# Antibody substitutions against an Oerskovia IrrE N-terminal-like domain-containing protein

Target sequence: MSDHRAWLTSAGLDRARSIDEARGIVATRRGRPVDVVDGPLGEGVSGMWLSMPDGEKVIVSSEAALSPRHRQHIIAHELVHILDACDDPTAPPPGPQRRNRYEDPVEHRAESLASELMMSIEATGGVAHRLAGMERYR

Starting Fv, with heavy chain (HC) and light chain (LC) each numbered sequentially: VH: EVQLVESGGGVVQPGGSLRLSCAVSGFTVSYYDMHWVRQAPGKGLDWVSLIGYGGGNKYYADSVKGRFTISRDSSKNSLYLQMNSLRTEDTALYYCAKDPEYGSYRFFGRFDIWGQGTMVTVSS VL: DIQMTQSPSSLSASVGDRVTITCRASQSILAFLNWYQQKPGKAPKLLIYVAWLSESGVPSRFSGSGSGTDFTLTISSLQPEDFATYYCQQGYSAPVTFGPGTKVDIK

Structure prediction before any mutation:
């Protein structure tokens, strides 16, 4: 993974305008629903992915999310893990996302790609907001 | 239609051997972590072993290490527990159980589906 | 190994009562705690996972709370079908360990 932009394009995420759109794209690739739930996970855990019989759950720690954008970033991190499980079903699944735990190469990669996805969403969403704002000035 | 059906229990003497089977229907056995959990009559639940998704890493409770071997056969969609050098304290109802997590070594044993169990009695 | 304890070991309650069962881990297990219900002659049934998430089909009167070392299962209005033994179980690290169980009887 030497090019984060190439990863976004191959995953079909380069045109997602929101984290919810990204979630939907990942759900399509996974072939199962992907739902987001907020709740406590304990000290030092920001997010978690659980695979359920009826779909995937992404849990965001109600104790850790500092802002709506931070919540979106936590979700993006778990979406990377779900996509990786689609591409390599023999890879061991990751542990829970921990605040400030990027020494693990798998978690470091997921954090880097999540940052790239968030930047792409903000750029795509910012264009949409700017166009909508221009229409109002008429 | 998801079902786990254990078999192979019985009465054996101490030092004997048994092979338990768990026939799986409704899902592919190799796609999930699969576990054995036992319950002695009138007692609580006691985790025995797991075989992991994919590469099939195997884990055992200390009380059974070196005596029990977990395995699976994807062509028969079945899970097995080979029990050797059985002791009276191994007397229990043995359940197989499904863990929906894909090979997580950091989150073991969320058992969403259980079989009805097969009884193993080790007595002289 | 992570030891799990439960309190009380047994209780008697009337239909409609609020029942609270506690579970303690010997070290932090974050939120990786599950609750099971077991009726005589039956396999355990998963009720709650990740300390507070309900399994599909579980009545809303069952709820879980806690993280770290201290956890609670609450039955808000006990029903006749809820008389059973309840087990907590940590899934944080191997070996997987269960609490000793709490038996809930009708009074």
């Amino acid at each position: 993974m030497s090019d984060h932009r190439a990863w976004l394009t191959s995953a079909g995420l380069d045109r997602a305008r929101s984290i919810d759109e990204a979630r939907g794209i990942v759900a399509t690739r996974r072939g199962r629903p992907v739902d987001v739930v907020d709740g406590p996970l304990g000290e030092g855990v920001s997010g978690m992915w659980l695979s359920m019989p009826d779909g995937e759950k992404v849990i965001v720690s109600s104790e850790a999310a500092l802002s709506p954008r931070h919540r979106q970033h936590i979700i993006a991190h778990e979406l990377v893990h779900i996509l990786d499980a689609c591409d390599d079903p023999t890879a061991p699944p990751p542990g829970p996302q921990r605040r400030n735990r990027y020494e693990d190469p798998v978690e470091h990669r997921a954090e880097s790609l999540a940052s790239e996805l968030m930047m792409s969403i903000e750029a795509t969403g910012g264009v949409a907001h700017r166009l909508a704002g221009m229409e109002r000035y008429r | 239609e998801v079902q786990l059906v254990e078999s192979g229990g019985g009465v054996v003497q101490p030092g004997g051997s048994l092979r338990l089977s768990c026939a799986v229907s409704g899902f592919t056995v190799s796609y999930y972590d699969m576990h054995w959990v036992r319950q002695a009559p009138g007692k609580g639940l006691d985790w025995v072993s797991l075989i992991g998704y994919g590469g099939g890493n195997k884990y055992y409770a200390d009380s059974v290490k070196g005596r029990f071997t977990i395995s699976r056969d994807s062509s028969k969609n079945s899970l097995y527990l080979q029990m050797n050098s059985l002791r009276t304290e191994d007397t229990a109802l043995y359940y197989c159980a499904k863990d929906p997590e894909y090979g997580s070594y950091r989150f073991f044993g969320r058992f969403d589906i259980w079989g009805q169990g097969t009884m193993v009695t080790v007595s002289s | 190994d992570i030891q799990m304890t439960q309190s009380p070991s047994s209780l008697s309650a009337s239909v409609g009562d609020r029942v609270t069962i506690t579970c303690r881990a010997s070290q932090s297990i974050l939120a990786f705690l599950n609750w099971y219900q077991q009726k005589p002659g039956k396999a355990p049934k998963l009720l709650i996972y990740v300390a507070w998430l309900s399994e599909s089909g579980v009545p809303s009167r069952f709820s879980g709370s806690g993280s770290g070392t201290d956890f609670t299962l609450t039955i808000s209005s006990l029903q006749p079908e809820d008389f059973a033994t309840y087990y907590c179980q940590q899934g944080y690290s191997a070996p997987v360990t269960f609490g000793p169980g709490t038996k809930v009887d009708i009074k």

The structures and the effects of each substitution come from computational prediction, and none has been measured.

## 1. HC Gly103Ser + LC Leu30Asp

HC Gly103, in CDR-H3, has no stable contact with the target, while LC Leu30, in CDR-L1, rests against target Val45. Predicted binding improves greatly, and this mutant becomes the baseline.

The binder shifts position. HC Ser103 brushes target Trp49, Leu50, Pro93 and Pro94, LC Asp30 lies against target Gly42, Gly44 and Val45, and LC Phe32 also reaches Val45. A short polar side chain may suit this glycine-rich loop, with its accessible backbone, but either substitution could be responsible.

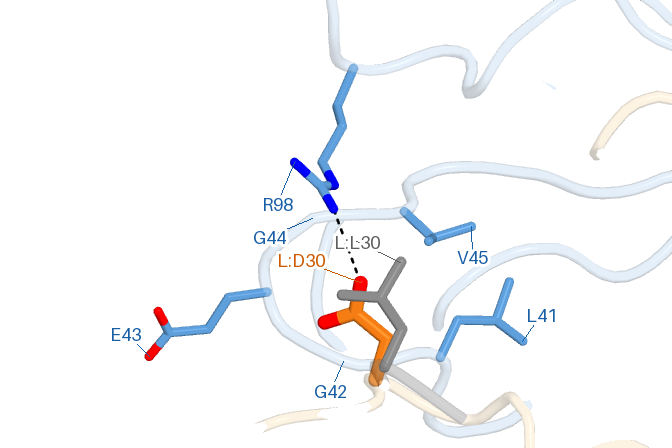
LC Leu30Asp beside target Leu41 to Val45 and Arg98, with the old side chain gray, the new one orange and target residues blue. These views use one predicted model apiece and draw its polar contacts as dashes; the description keeps to bonds found in a majority of the models.

## 2. HC Phe108Tyr

HC Phe108 sits in CDR-H3 without a persistent target contact. Adding a hydroxyl leaves predicted binding essentially unchanged, so the baseline keeps Phe.

The tyrosine finds no partner either, which probably explains the indifference, although HC Arg106 picks up a contact with target Gln97.

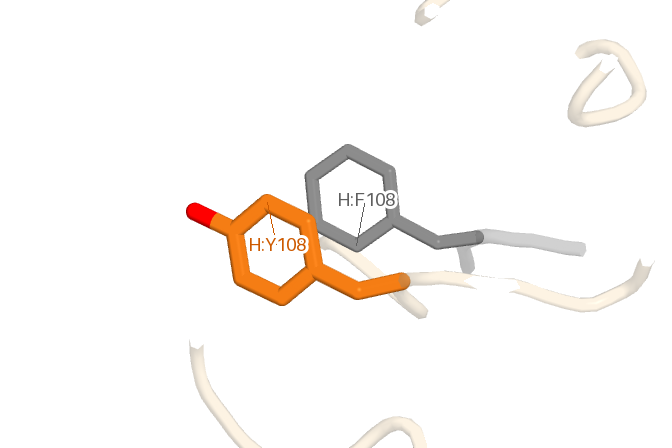
HC Phe108Tyr, with no target residue near enough to draw.

## 3. LC Ala31Val

LC Ala31, in CDR-L1, touches target Leu41, and the two share a backbone-to-backbone hydrogen bond. Predicted binding drops sharply, and Ala stays.

The mutant cannot be placed reliably on the target, so there are no new contacts to read. A backbone hydrogen bond needs a close approach, and valine's two extra methyl groups may prevent it.

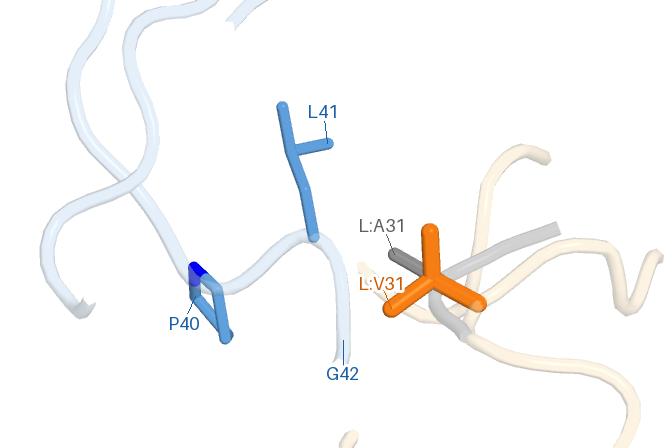
LC Ala31Val next to target Pro40, Leu41 and Gly42.

## 4. HC Tyr53Lys + LC Val50Met

HC Tyr53, in CDR-H2, lies against target Pro92 and Pro93, and LC Val50, in CDR-L2, against target Ile59. The pair reduces predicted binding and is dropped.

HC Lys53 keeps both prolines and adds a hydrogen bond to the backbone of target Ala91. LC Met50 trades Ile59 for target Met48. Elsewhere, HC Tyr102 loses its packing with target Trp49, as does HC Ser104 with target His81. The longer methionine might disturb the fit against the target's strands, but its effect cannot be separated from the lysine's.

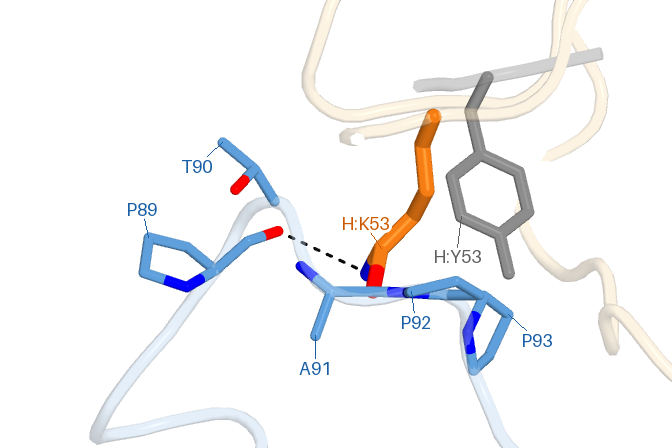
HC Tyr53Lys alongside target Pro89 to Pro93.

## 5. HC Tyr53Arg + HC Pro100Tyr

HC Tyr53 again starts on target Pro92 and Pro93, while HC Pro100, in CDR-H3, only grazes target Ser51. Predicted binding is improved, and both substitutions enter the baseline.

HC Arg53 makes light contact with target Pro89, Thr90, Ala91 and Pro93. HC Tyr100 settles against target Met52 and Pro53. The aromatic ring plausibly covers nonpolar surface that proline cannot reach, while arginine can offer hydrogen bonds to a proline-rich loop with few donors of its own. Their separate contributions are unknown.

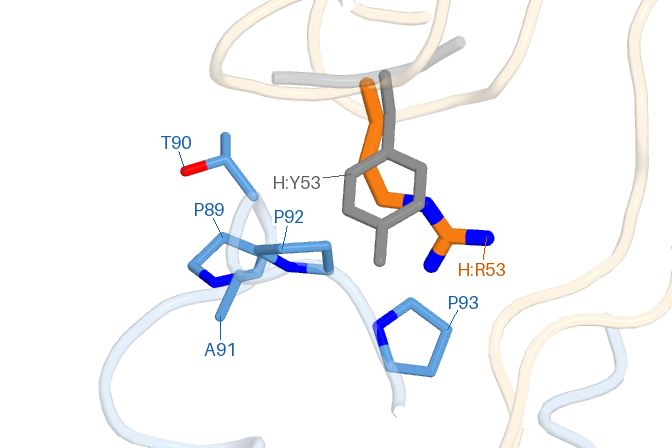
HC Tyr53Arg alongside target Pro89 to Pro93.

## 6. HC Tyr100Trp

HC Tyr100 covers target Met52 and Pro53. With tryptophan there, predicted binding is about the same, and Tyr is retained.

The indole contacts target Leu50 instead. Exchanging one nonpolar contact for another may be an even trade.

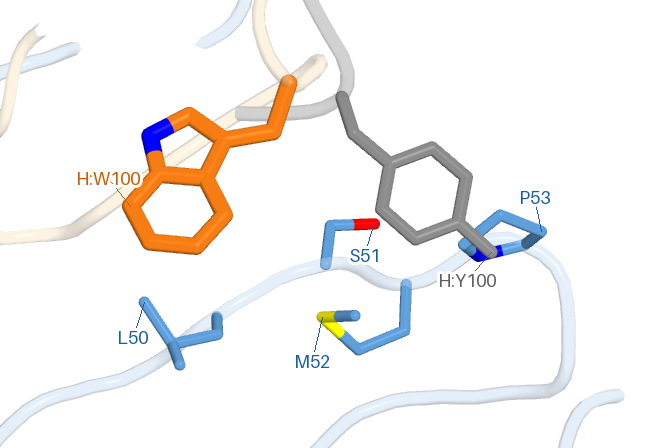
HC Tyr100Trp near target Leu50 to Pro53.

## 7. HC Ser30Gln + HC Tyr102Met

HC Ser30, in CDR-H1, skims target Thr90. HC Tyr102, in CDR-H3, packs against target Trp49 and Ala85 and forms a backbone-to-backbone hydrogen bond with target Ser51. Predicted binding hardly moves, so the baseline stands.

HC Gln30 is just as marginal as the serine. HC Met102 preserves the tyrosine's contacts and adds target Pro89. This suggests that a flexible hydrophobic side chain can stand in for the ring, with the backbone bond available to either.

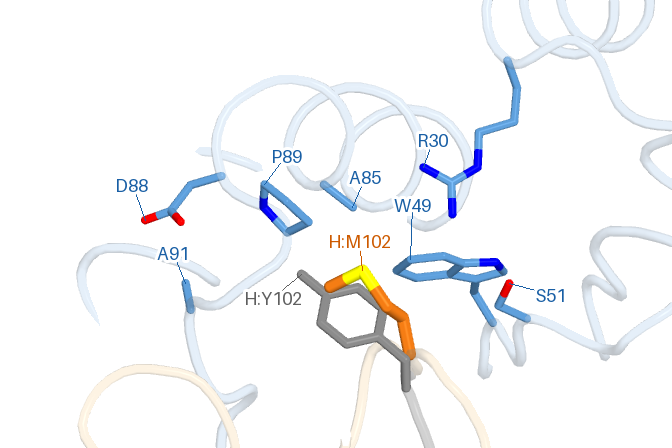
HC Tyr102Met among target residues including Trp49, Ser51, Ala85 and Pro89.

## 8. HC Ser103Leu + HC Ser104Asn

In CDR-H3, HC Ser103 touches target Leu50. HC Ser104 hydrogen-bonds to the backbone of target Trp49 and to target Glu78, and nestles against Trp49 and target His81. This mutant shows reduced predicted binding, and both serines stay.

HC Leu103 has no lasting contact, and HC Asn104 merely brushes target Gly95. HC Tyr31, Tyr105 and Arg110 also lose contacts, while LC Phe32 and Trp52 gain some. The larger side chains probably fit poorly between the target's strand and helix, though either alone might do the damage.

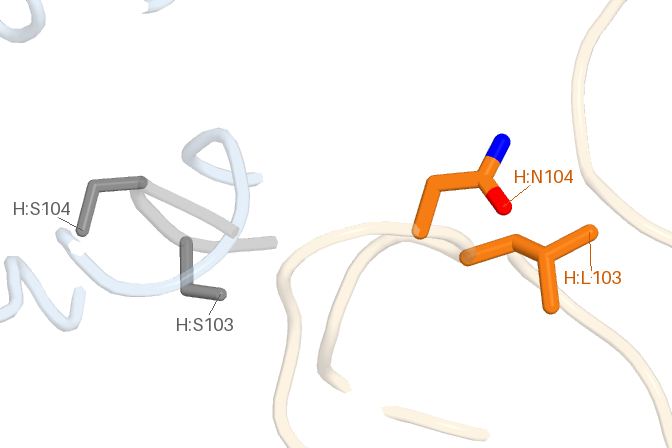
HC Ser103Leu + HC Ser104Asn, with the old binder overlaid on the new pose and no target residue near enough to draw.

## 9. LC Asp30Leu + LC Trp52Phe

In the current baseline, LC Asp30 touches target Gly42 and Val45, hydrogen-bonds to the backbone of target Glu43 and Gly44, and forms a salt bridge with target Arg99. LC Trp52, in CDR-L2, spans target Asp38, Gly39, Pro40 and Ile59 and hydrogen-bonds to the Pro40 backbone. Predicted binding is reduced, and neither substitution is kept.

LC Leu30 retains only Gly42. LC Phe52 loses Asp38 and the hydrogen bond, and LC Val50 comes away from Ile59. Removing both the carboxylate and the indole NH is a likely cause, with the share of each unresolved.

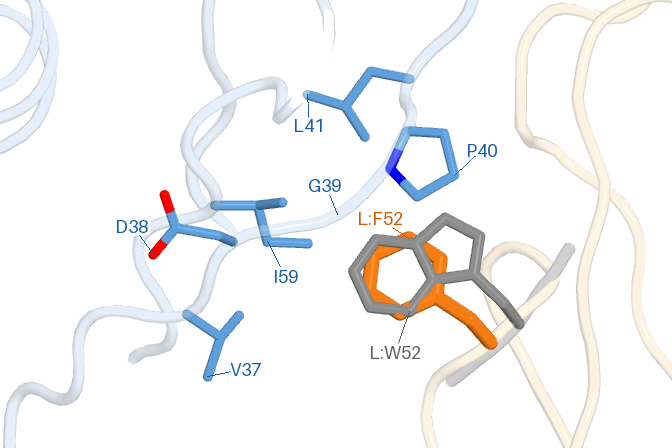
LC Trp52Phe beside target Val37 to Leu41 and Ile59.

## 10. LC Glu55Thr

LC Glu55, in CDR-L2, has only a glancing contact with target Met52. Threonine improves predicted binding and joins the baseline.

Its own contact is equally faint, so it does not explain the gain. Elsewhere, HC Phe107 and Arg110 gain target Leu50, and HC Asp112 gains target Pro53. HC Ser104 loses a hydrogen bond to the target Trp49 backbone, and LC Asp30 loses target Val45. Removing a negative charge near target Asp54 might help CDR-H3 settle, but that is conjecture.

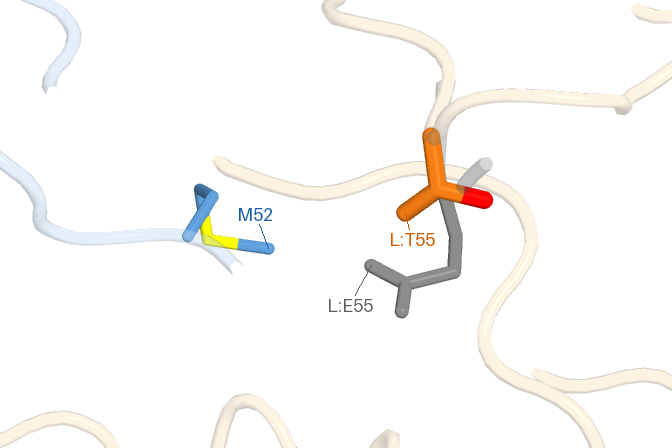
LC Glu55Thr next to target Met52.

## 11. HC Tyr31Ser

HC Tyr31, in CDR-H1, leans on target Pro89 and Thr90. Shrinking it makes no real difference to predicted binding, and the baseline keeps Tyr.

The serine makes no consistent contact, while HC Tyr105 picks up target Arg98. Either the ring contributes little or the new contact compensates.

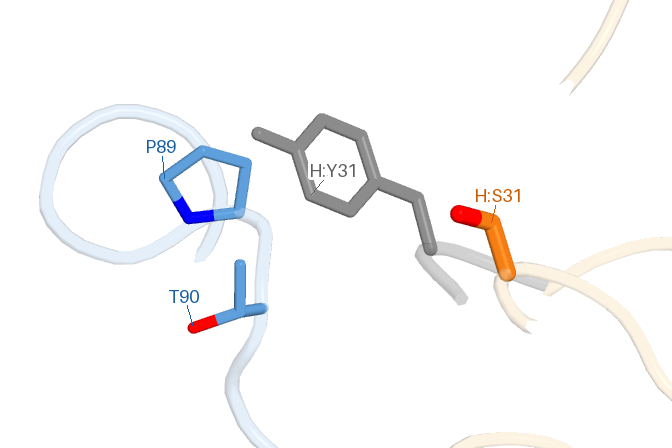
HC Tyr31Ser near target Pro89 and Thr90.

## 12. LC Tyr49Arg

LC Tyr49 is a framework residue that sits against target Leu50 and Met52. The substitution lowers predicted binding and is discarded.

Arginine touches the same two residues, but its neighbors rearrange. HC Tyr102, Ser103 and Ser104 gain contacts along target Trp49 to Ser51. HC Arg110 loses its hydrogen bond to the Ser51 backbone, HC Asp112 loses target Pro53, and LC Trp52 loses target Asp38. A charged group probably suits this hydrophobic patch less well than a ring does.

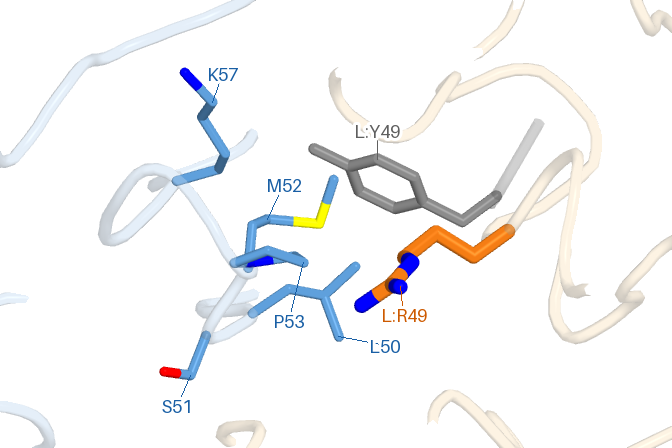
LC Tyr49Arg beside target Leu50 to Pro53 and Lys57.

## 13. HC Ser104Thr

HC Ser104 now hydrogen-bonds to target Glu78 and touches target His81. Predicted binding is effectively unchanged, so Ser remains.

Threonine keeps both interactions, packs against Glu78 and hydrogen-bonds to the target Trp49 backbone. These additions bring no evident benefit, but the site seems to accept either small hydroxyl-bearing residue.

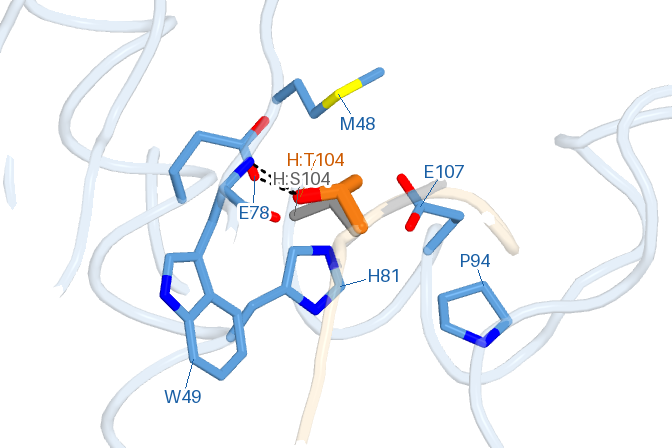
HC Ser104Thr among target residues including Trp49, Glu78 and His81.

## 14. HC Arg53Tyr + HC Tyr100Val

In this baseline, HC Arg53 hydrogen-bonds to the backbone of target Pro89 and Ala91, and HC Tyr100 covers target Ser51, Met52 and Pro53. The result is reduced predicted binding, and the baseline is kept.

HC Tyr53 returns to target Pro92 and Pro93 without those bonds, and HC Val100 makes no steady contact. HC Tyr31 loses Pro89 and HC Tyr105 loses target Met48, while LC Phe32 gains target Val45. The lost hydrogen bonds and aromatic packing could both matter, since the two positions again change together.

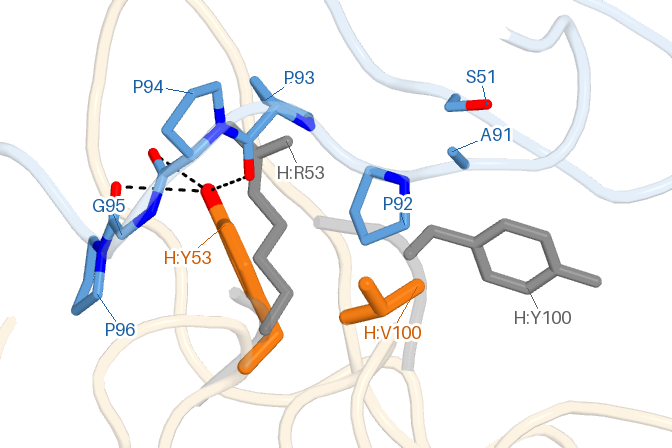
HC Arg53Tyr + HC Tyr100Val, with target Ser51 and Ala91 to Pro96.

## What the predictions favor

The best design is mutant 10, which carries HC Tyr53Arg + HC Pro100Tyr + HC Gly103Ser + LC Leu30Asp + LC Glu55Thr. Its interface is modelled confidently, and its predicted binding is greatly improved over the start.

Final sequence: VH: EVQLVESGGGVVQPGGSLRLSCAVSGFTVSYYDMHWVRQAPGKGLDWVSLIGRGGGNKYYADSVKGRFTISRDSSKNSLYLQMNSLRTEDTALYYCAKDYEYSSYRFFGRFDIWGQGTMVTVSS VL: DIQMTQSPSSLSASVGDRVTITCRASQSIDAFLNWYQQKPGKAPKLLIYVAWLSTSGVPSRFSGSGSGTDFTLTISSLQPEDFATYYCQQGYSAPVTFGPGTKVDIK

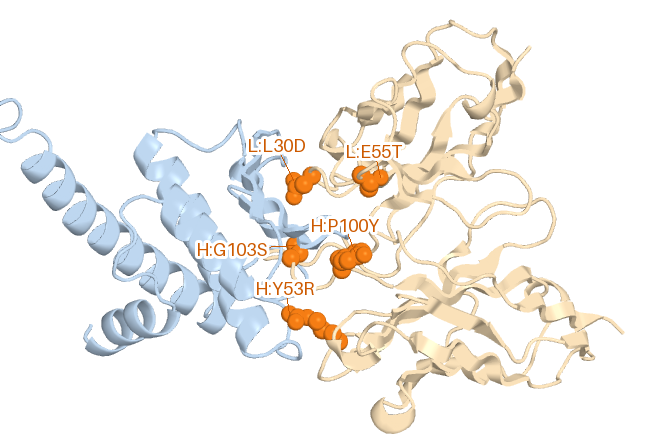
The final complex, with the target pale blue, the binder pale orange and side chains that differ from the start as orange spheres.

CDR-H3 and the first two LC loops carry most of the modelled interface. Over target Leu50 to Pro53, the predictions favor aromatic rings, with Tyr at LC 49 and Tyr or Trp at HC 100. HC 102 appears to accept Tyr or Met against target Trp49 and Ala85. Small hydroxyl-bearing residues suit the next two positions, with Ser at HC 103 and Ser or Thr at HC 104, which reaches target Glu78.

Exposed target backbone is the other recurring partner. The predictions favor Arg at HC 53 for the proline-rich loop, and Asp at LC 30, Ala at LC 31 and Trp at LC 52 along target Asp38 to Val45. Of these, only Ala31 is tested alone. At LC 55, Thr is preferred to Glu, while the substitutions at HC 30, 31 and 108 appear to matter little.

The predictions argue most strongly against Val at LC 31. They also disfavor Arg at LC 49, enlarging HC 103 and 104 together, and stripping the polar groups from LC 30 and 52 together.